# Minibinder design review: ATP synthase subunit delta

The target is ATP synthase subunit delta from Pseudomonadota.

Target sequence: MKKISKAKIAATYANALYQAAVEKNNLERVFSDVRDLLPLVEANPEFAAYMANPLWSDKDKADVLQQVAARAKMDGETLRCLEIVLENRRFAELIQILKAFEHVYYQKKNIVEVEVDSVKPLSAAQDKKLRANLEKSLGRSVVVAYAIKPEILGGLRVRFGSDMIDDTLIHKLNRLEIMMKGE

Starting binder sequence: MRELEEELRRLYEDIQRRAAERFRDLARKRRKGKGDRRTRRKAKTVVRLLFLFPLLERRFWRERRYDEETLRELIDFAPEALRELDEDER

A model of the two together, with the target as the first chain:
């Protein structure tokens, strides 16, 4: 018997939600809900712990979801997804499911997810220049996730798609621009 | 004004901290088998606070226009939440 990995289970939920949201013409509302939910669930592990713990009543858990969805005016497809996750006892995996949905959304919208590590926070001007250079080099829209990594020796570490650019020197970043110019 | 925004942010942070502490106490009580109907009801309320309040706060700050409906929901919700966190602890 093969075990389905947590990543494949999360992708299954994510694709189902995406398809349902497209069919109901509510995709952007569902994406907005997911964008709001993900950082909250990450920051508040007590919520996932409550929902996953069998010592608490299933009726109470469903009531919490319904009351939060009503007060926050959550899209009906988002609520239904959370209810199915609860019914299948997958709430411990909710963060993976939400991240998988963001990934599906960005892929379907032809948006490149980019991770940028830096020693210090970028200034607004540096951020704008980096985003413009990335979009020019890739020919696609980008979404950038910044992380501060004091252990790198300066510069930036950029990763997009499955490729990691460990370029902590300005020369490596310029090489990417030269490659795109040469086409 | 900035002073009002700072005061609102401190209120939100205080509720977050209190609700998380309260939940950990209620979960401990539940694990020890001492939870009753009141403990169950309070845990439900606290979990709603831990989830709903940050969601509404995020919408409030993201809009930057003080969406009247969102602000009214926060104003109505926050006093009741604080009262529940304090009322039954003794």
């Amino acid at each position: 018997m093969k075990k389905i990995s947590k990543a494949k289970i999360a992708a299954t939920y994510a694709n189902a939600l995406y398809q349902a949201a497209v069919e109901k013409n509510n995709l952007e509302r569902v994406f907005s809900d997911v964008r709001d939910l993900l950082p909250l669930v990450e920051a508040n592990p007590e919520f996932a712990a409550y929902m996953a713990n069998p010592l608490w009543s299933d009726k109470d858990k469903a009531d919490v979801l319904q009351q939060v969805a009503a007060r926050a005016k959550m899209d009906g497809e988002t609520l239904r997804c959370l209810e199915i996750v609860l019914e299948n006892r997958r709430f411990a995996e909710l963060i993976q499911i939400l991240k998988a949905f963001e990934h599906v959304y960005y892929q379907k919208k032809n948006i490149v997810e980019v991770e940028v590590d830096s020693v210090k926070p970028l200034s607004a001007a540096q951020d704008k220049k980096l985003r413009a250079n990335l979009e020019k080099s890739l020919g696609r829209s980008v979404v950038v996730a910044y992380a501060i990594k004091p252990e790198i020796l300066g510069g930036l570490r950029v990763r997009f798609g499955s490729d990691m650019i460990d370029d902590t020197l300005i020369h490596k970043l310029n090489r990417l621009e030269i490659m795109m110019k040469g086409e | 004004m900035r002073e009002l925004e700072e005061e609102l942010r401190r209120l939100y942070e205080d509720i977050q901290r209190r609700a998380a502490e309260r939940f950990r106490d209620l979960a401990r009580k539940r694990r020890k088998g001492k939870g009753d109907r009141r403990t169950r009801r309070k845990a439900k309320t606290v979990v709603r606070l831990l989830f709903l309040f940050p969601l509404l706060e995020r919408r409030f700050w993201r809009e930057r226009r003080y969406d009247e409906e969102t602000l009214r929901e926060l104003i109505d919700f926050a006093p009741e939440a604080l009262r529940e966190l304090d009322e039954d602890e003794r």

All structures and outcomes here are computed predictions, not laboratory measurements.

## Trial 1: F23Y

F23Y adds a hydroxyl to a ring in binder helix 1 that rests against target E46 and Y50. The predicted effect is an increase in binding, making this the current lead. Y23 keeps both contacts and also reaches target W56, forming a hydrogen bond that probably explains the gain.

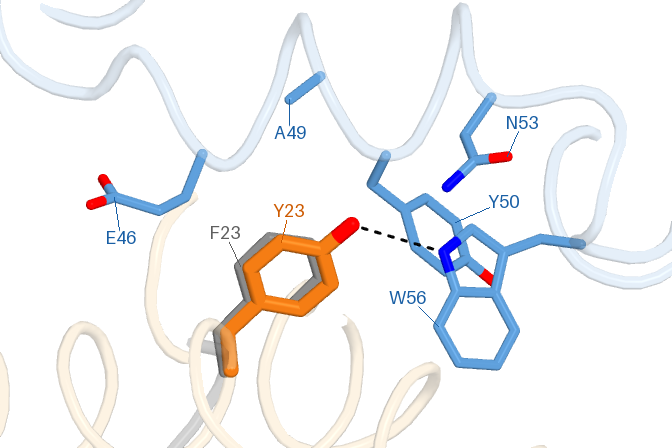
F23Y beside target E46, Y50 and W56, with the old side chain gray, the new one orange and target residues blue. Dashes in these pictures mark polar contacts in a single prediction; some don't hold up in repeat predictions, and the text doesn't count them.

## Trial 2: Y23D, R40E, L50Q, L55M

These mutations replace Y23 and three helix 2 residues: R40, against target W56; L50, grazing target N44 and E46; and L55, against target D36, L40 and A72. In the modelled complex, the variant binds far less favorably than the current lead. No reliable pose emerges. Losing the ring and adding acids near an acidic surface may both hurt, but the effects cannot be separated.

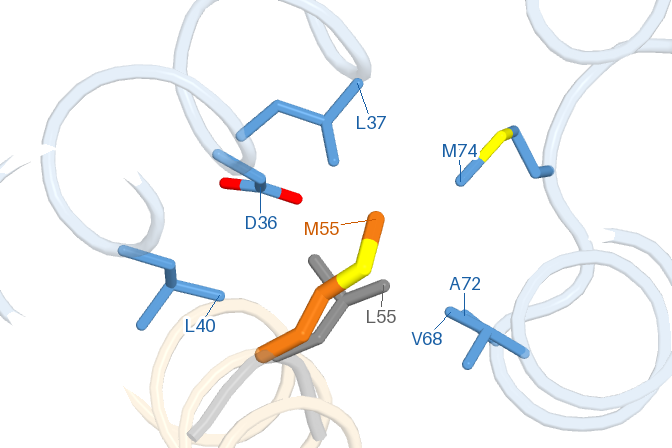
Binder L55M among target D36, L40 and A72.

## Trial 3: K44A

K44A removes a helix 2 lysine that forms salt bridges with target D60 and D63. Predicted binding is essentially unaffected, and the current lead stands. Alanine only brushes the target, so these bridges appear dispensable, perhaps because water competes for the charges.

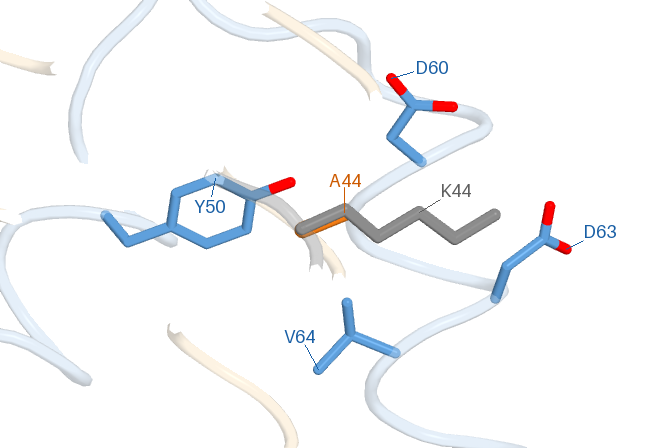
K44A near target D60, D63 and V64.

## Trial 4: L26A

L26A shortens a helix 1 leucine that just grazes target W56. The model estimates that binding diminishes, so L26 stays. Alanine grazes W56 too, and the contacts do not explain the loss.

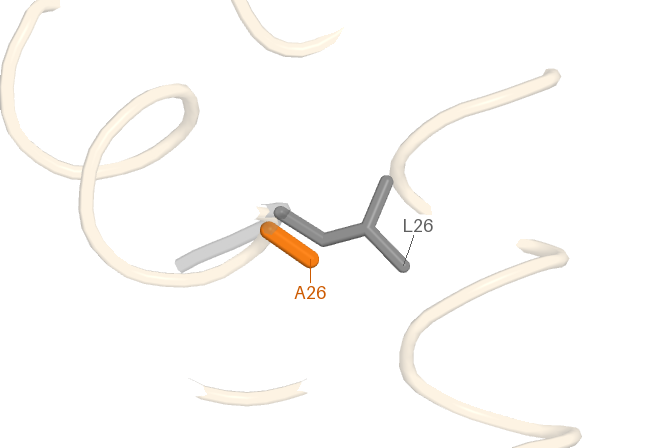
L26A, with no target residue close enough to draw.

## Trial 5: A20V, V47A, F51I

In binder helix 1, A20 touches target E46. In helix 2, V47 meets target F47 and Y50, while F51 meets target L37, F47 and V68. With the three mutations introduced, predicted affinity rises, and all enter the current lead.

V20 still touches target E46, A47 keeps only Y50, and I51 exchanges L37 for L40. Binder L50 also settles against target E46 and F47. Smaller side chains may let helix 2 fit this hydrophobic patch better, though no single mutation can take the credit.

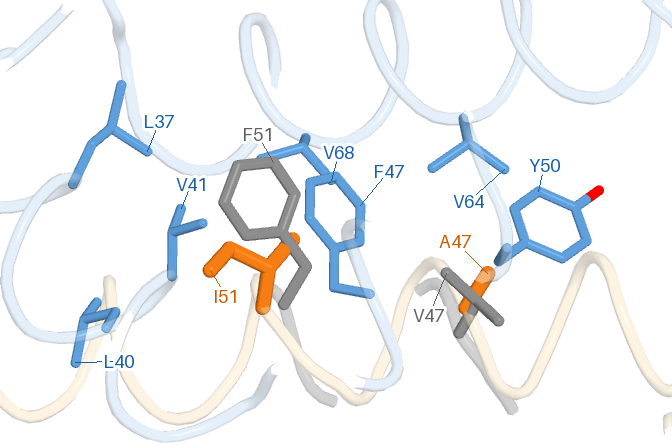
F51I and V47A beside target L37, L40, F47, Y50 and V68.

## Trial 6: A47Y, L50I, R58N, R59F

All four positions lie in helix 2. A47 touches target Y50, and L50 touches target E46 and F47. R58 and R59 form salt bridges with target D36, and R59 also with D33. Following these mutations, the binder is expected to bind far less tightly, and none is kept. The model cannot place it with confidence. Crowding at position 47 and lost charge pairing are plausible causes.

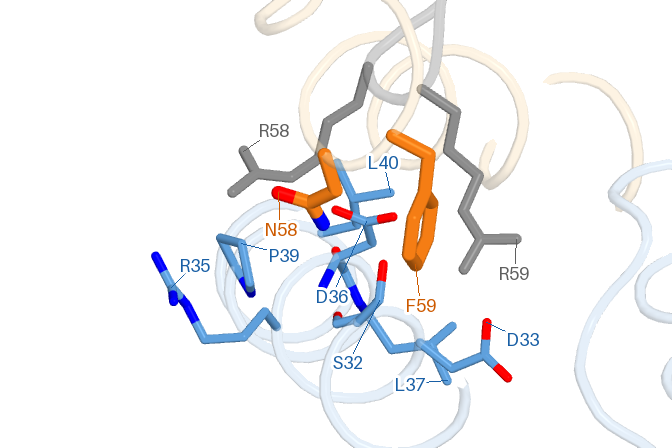
R59F and R58N, laid onto the earlier design's pose, near target D33, D36 and L40.

## Trial 7: P54G

P54G replaces a helix 2 proline lying against target L40. The predicted change in binding is negligible, so P54 remains. Glycine nearly loses that contact, while binder A47, L52 and L55 gain hydrophobic contacts that may compensate.

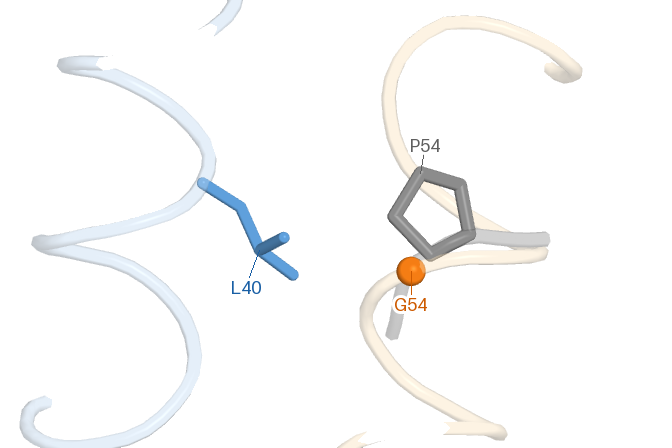
P54G beside target L40.

## Trial 8: R30W

R30, in helix 1, lies against target loop residues L55 and W56 and hydrogen bonds to that leucine's backbone. In the modelled complex, R30W binds less favorably than the current lead and is dropped. Tryptophan touches both residues without the hydrogen bond, and binder T39 loses contact with W56. The bulky ring may disturb packing around this loop.

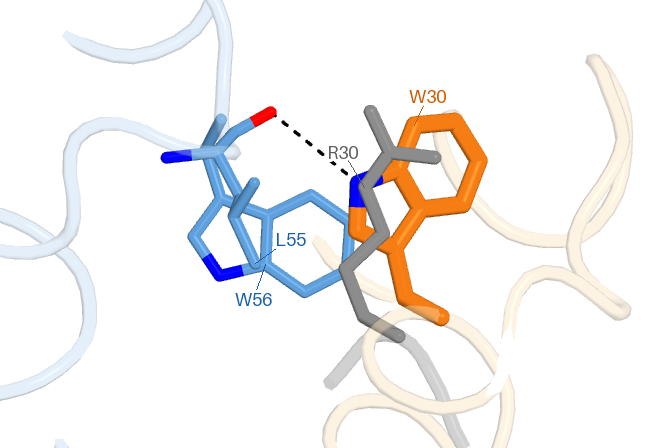
R30W beside target L55 and W56.

## Trial 9: I51L

I51L moves the branch point of a helix 2 side chain touching target L40, F47 and V68. Computed binding is about the same, and I51 stays. Leucine keeps target F47 and V68 and trades L40 for L37, suggesting that the patch accepts either shape.

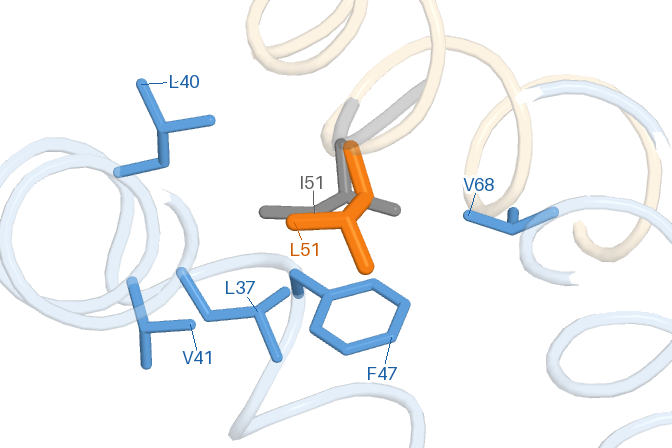
I51L among target L37, L40, F47 and V68.

## Trial 10: R37P, T39V, V46M, P79R

Of these binder residues, only T39 in helix 2 has a steady partner, target W56. R37 and V46 share that helix, and P79 lies in helix 3. The model estimates that the combination boosts binding, so it becomes the current lead.

V39 still touches W56, and the other three make no lasting target contact. Valine may suit the aromatic ring better than polar threonine, or the proline changes may favor the binder's fold. The contacts alone do not explain the gain.

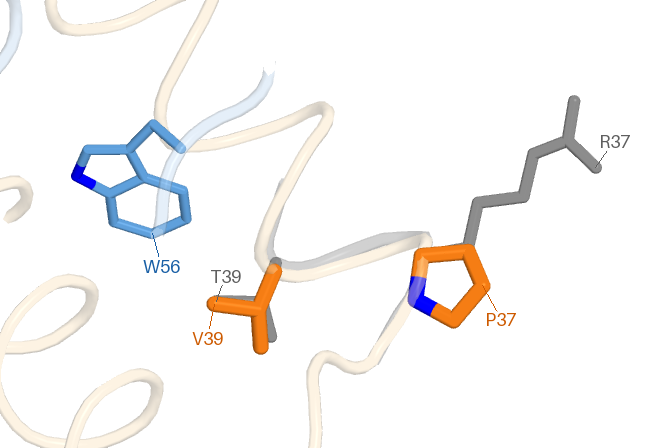
T39V and R37P with target W56.

## Trial 11: Y23F

Y23F removes the helix 1 hydroxyl that hydrogen bonds to target W56. With this reversal, predicted affinity falls, and Y23 is retained. Phenylalanine keeps target E46 and Y50 but loses W56, supporting the hydroxyl's value in a second sequence background.

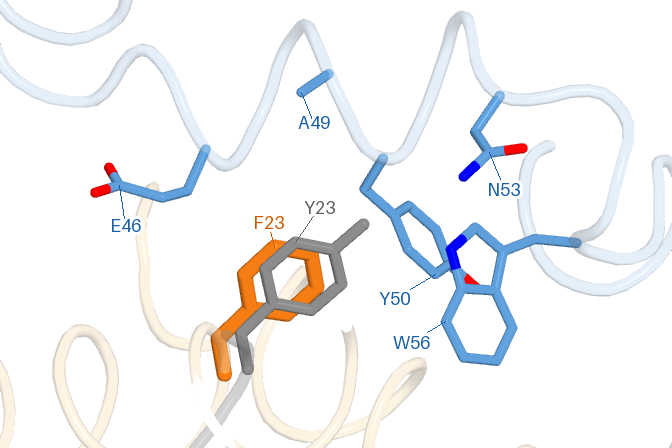
Y23F beside target E46, Y50 and W56.

## Trial 12: Y23W, R30M, K44Y, R59Y

In helix 1, Y23 and R30 hydrogen bond to the target loop at L55 and W56. In helix 2, K44 pairs with target D60 and D63, and R59 with D33 and D36. Following these mutations, the binder is expected to bind far less tightly, and the current lead stands. No dependable pose is found. Replacing several polar contacts while adding large rings may be too disruptive.

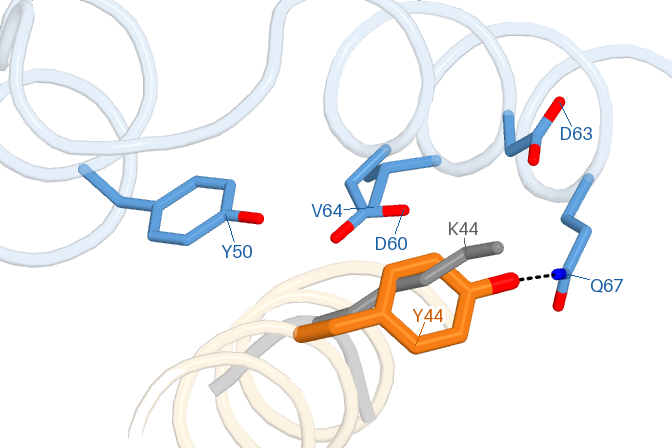
K44Y near target D60, D63 and V64.

## Trial 13: A27T, K44F, R58W

A27 in helix 1 brushes target W56. In helix 2, K44 forms salt bridges with target D60 and D63, and R58 with D36. The predicted result is a large decrease in binding, so the set is discarded.

T27 has no steady contact. F44 and W58 still touch the target's aspartates, and W58 hydrogen bonds to D36, but their salt bridges are gone. Since K44A is tolerated, losing that lysine's charge is unlikely to be the whole cause. Aromatic bulk beside acidic residues may contribute.

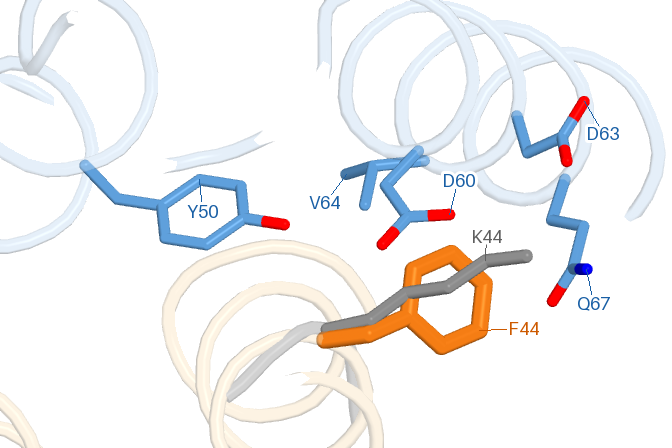
K44F beside target D60, D63 and V64.

## Trial 14: Y23M, L52F, R58H

Y23 in helix 1 contacts target E46, Y50 and W56. In helix 2, L52 meets target V68 and R71, and R58 meets D36, P39 and L40. The modelled variant binds less favorably than the current lead and is set aside. M23 retains only target Y50, F52 loses V68, and H58 loses P39 and the salt bridge to D36. Any of these losses could contribute.

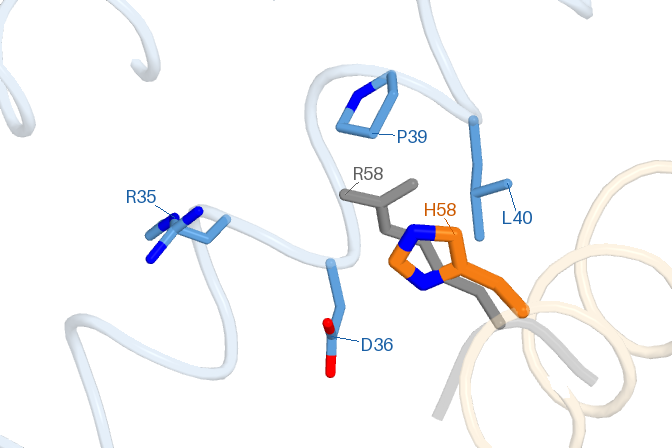
R58H near target D36, P39 and L40.

## Trial 15: R30A

R30A trims the helix 1 arginine that contacts target L55 and W56. Predicted binding is largely unaffected, and the current lead keeps R30. Alanine retains W56 but loses the backbone hydrogen bond. That bond therefore seems optional, which points toward bulk as the problem with R30W.

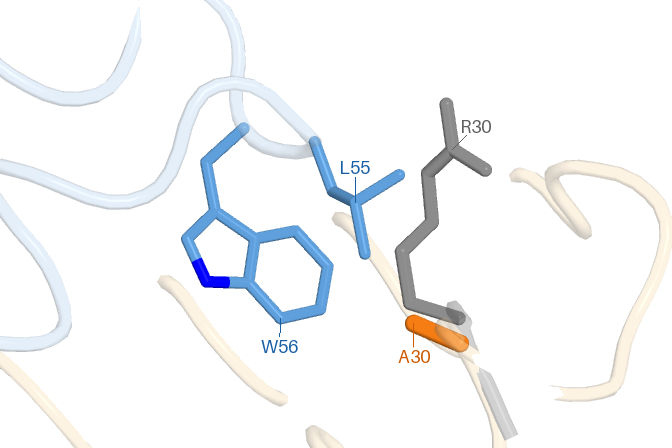
R30A beside target L55 and W56.

## Trial 16: R18K, L26A, R48K, I51L

In helix 1, R18 has no steady target contact and L26 grazes target W56. In helix 2, R48 hydrogen bonds to target Q67, and I51 touches L40, F47 and V68. The model estimates little change in binding, and the set is not adopted.

K48 preserves the hydrogen bond and adds target V64, while L51 again trades L40 for L37. L26A is unfavorable alone, so its cost may be offset here or depend on the surrounding sequence.

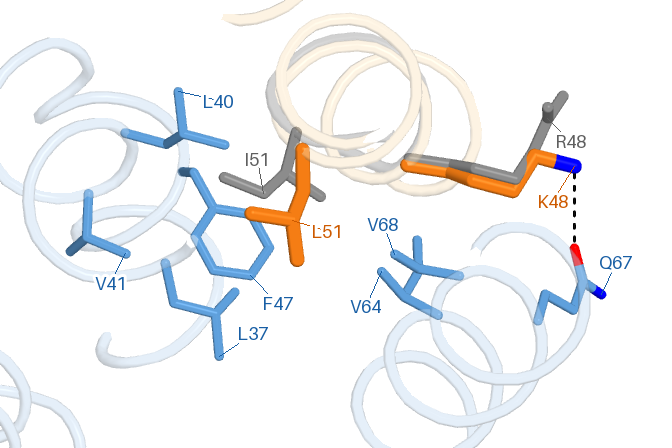
I51L and R48K among target L37, F47, V64, Q67 and V68.

## Trial 17: Y23W, R30L, R59M

Y23 and R30 in helix 1 both contact target W56. R59 in helix 2 pairs with target D33 and D36 and hydrogen bonds to the A72 backbone. With these mutations introduced, predicted affinity falls sharply, and none is carried forward. The pose is again uncertain. As in trial 12, Y23W accompanies the loss of R59, so both are suspects, but neither is isolated.

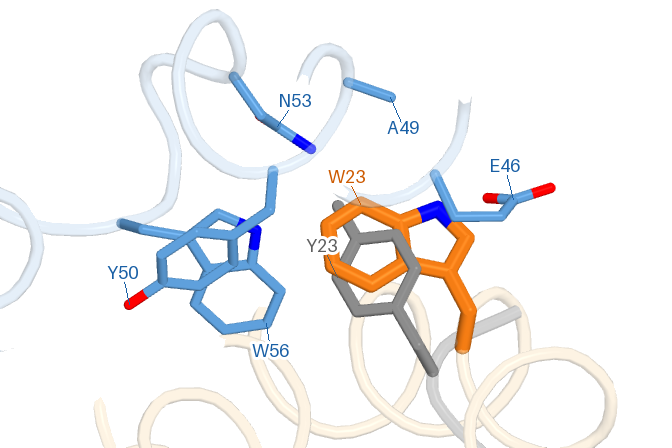
Y23W near target E46, Y50 and W56.

## The resulting design

The best design is the current lead from trial 10, carrying A20V, F23Y, R37P, T39V, V46M, V47A, F51I and P79R. It is predicted to bind far better than the starting binder, with a confidently modelled interface.

Final binder sequence: MRELEEELRRLYEDIQRRAVERYRDLARKRRKGKGDPRVRRKAKTMARLLILFPLLERRFWRERRYDEETLRELIDFAREALRELDEDER

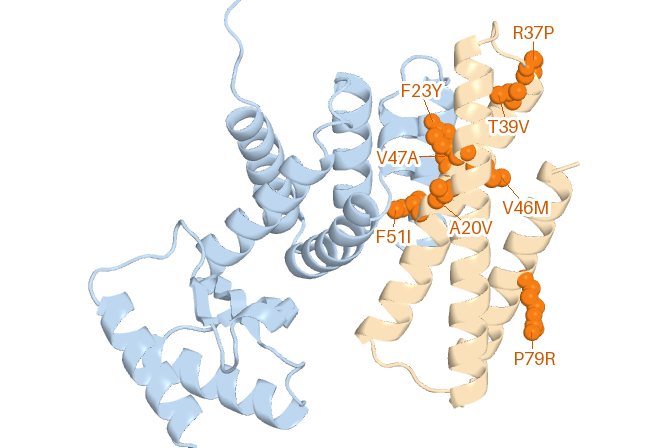
The final complex, with the target pale blue, the binder pale orange and side chains that differ from the start as orange spheres.

## What this target wants

The predictions most clearly favor tyrosine at binder position 23, with its ring against target E46 and Y50 and a hydrogen bond to W56. They also favor a hydrophobic face on helix 2, where A47, L50, I51, L52 and L55 cover target L40, F47, Y50, V68 and A72. Position 51 accepts isoleucine or leucine.

Arginines at binder positions 58 and 59 complement target D33 and D36. Every variant replacing either has weaker predicted binding, although each carries other mutations too. Binder R30 and K44 can each become alanine, and P54 glycine, at little predicted cost.

The predictions disfavor tryptophan at position 30 and L26A on its own. They also argue against combinations that put acids on the binding face or replace its salt-bridging residues with large aromatic ones.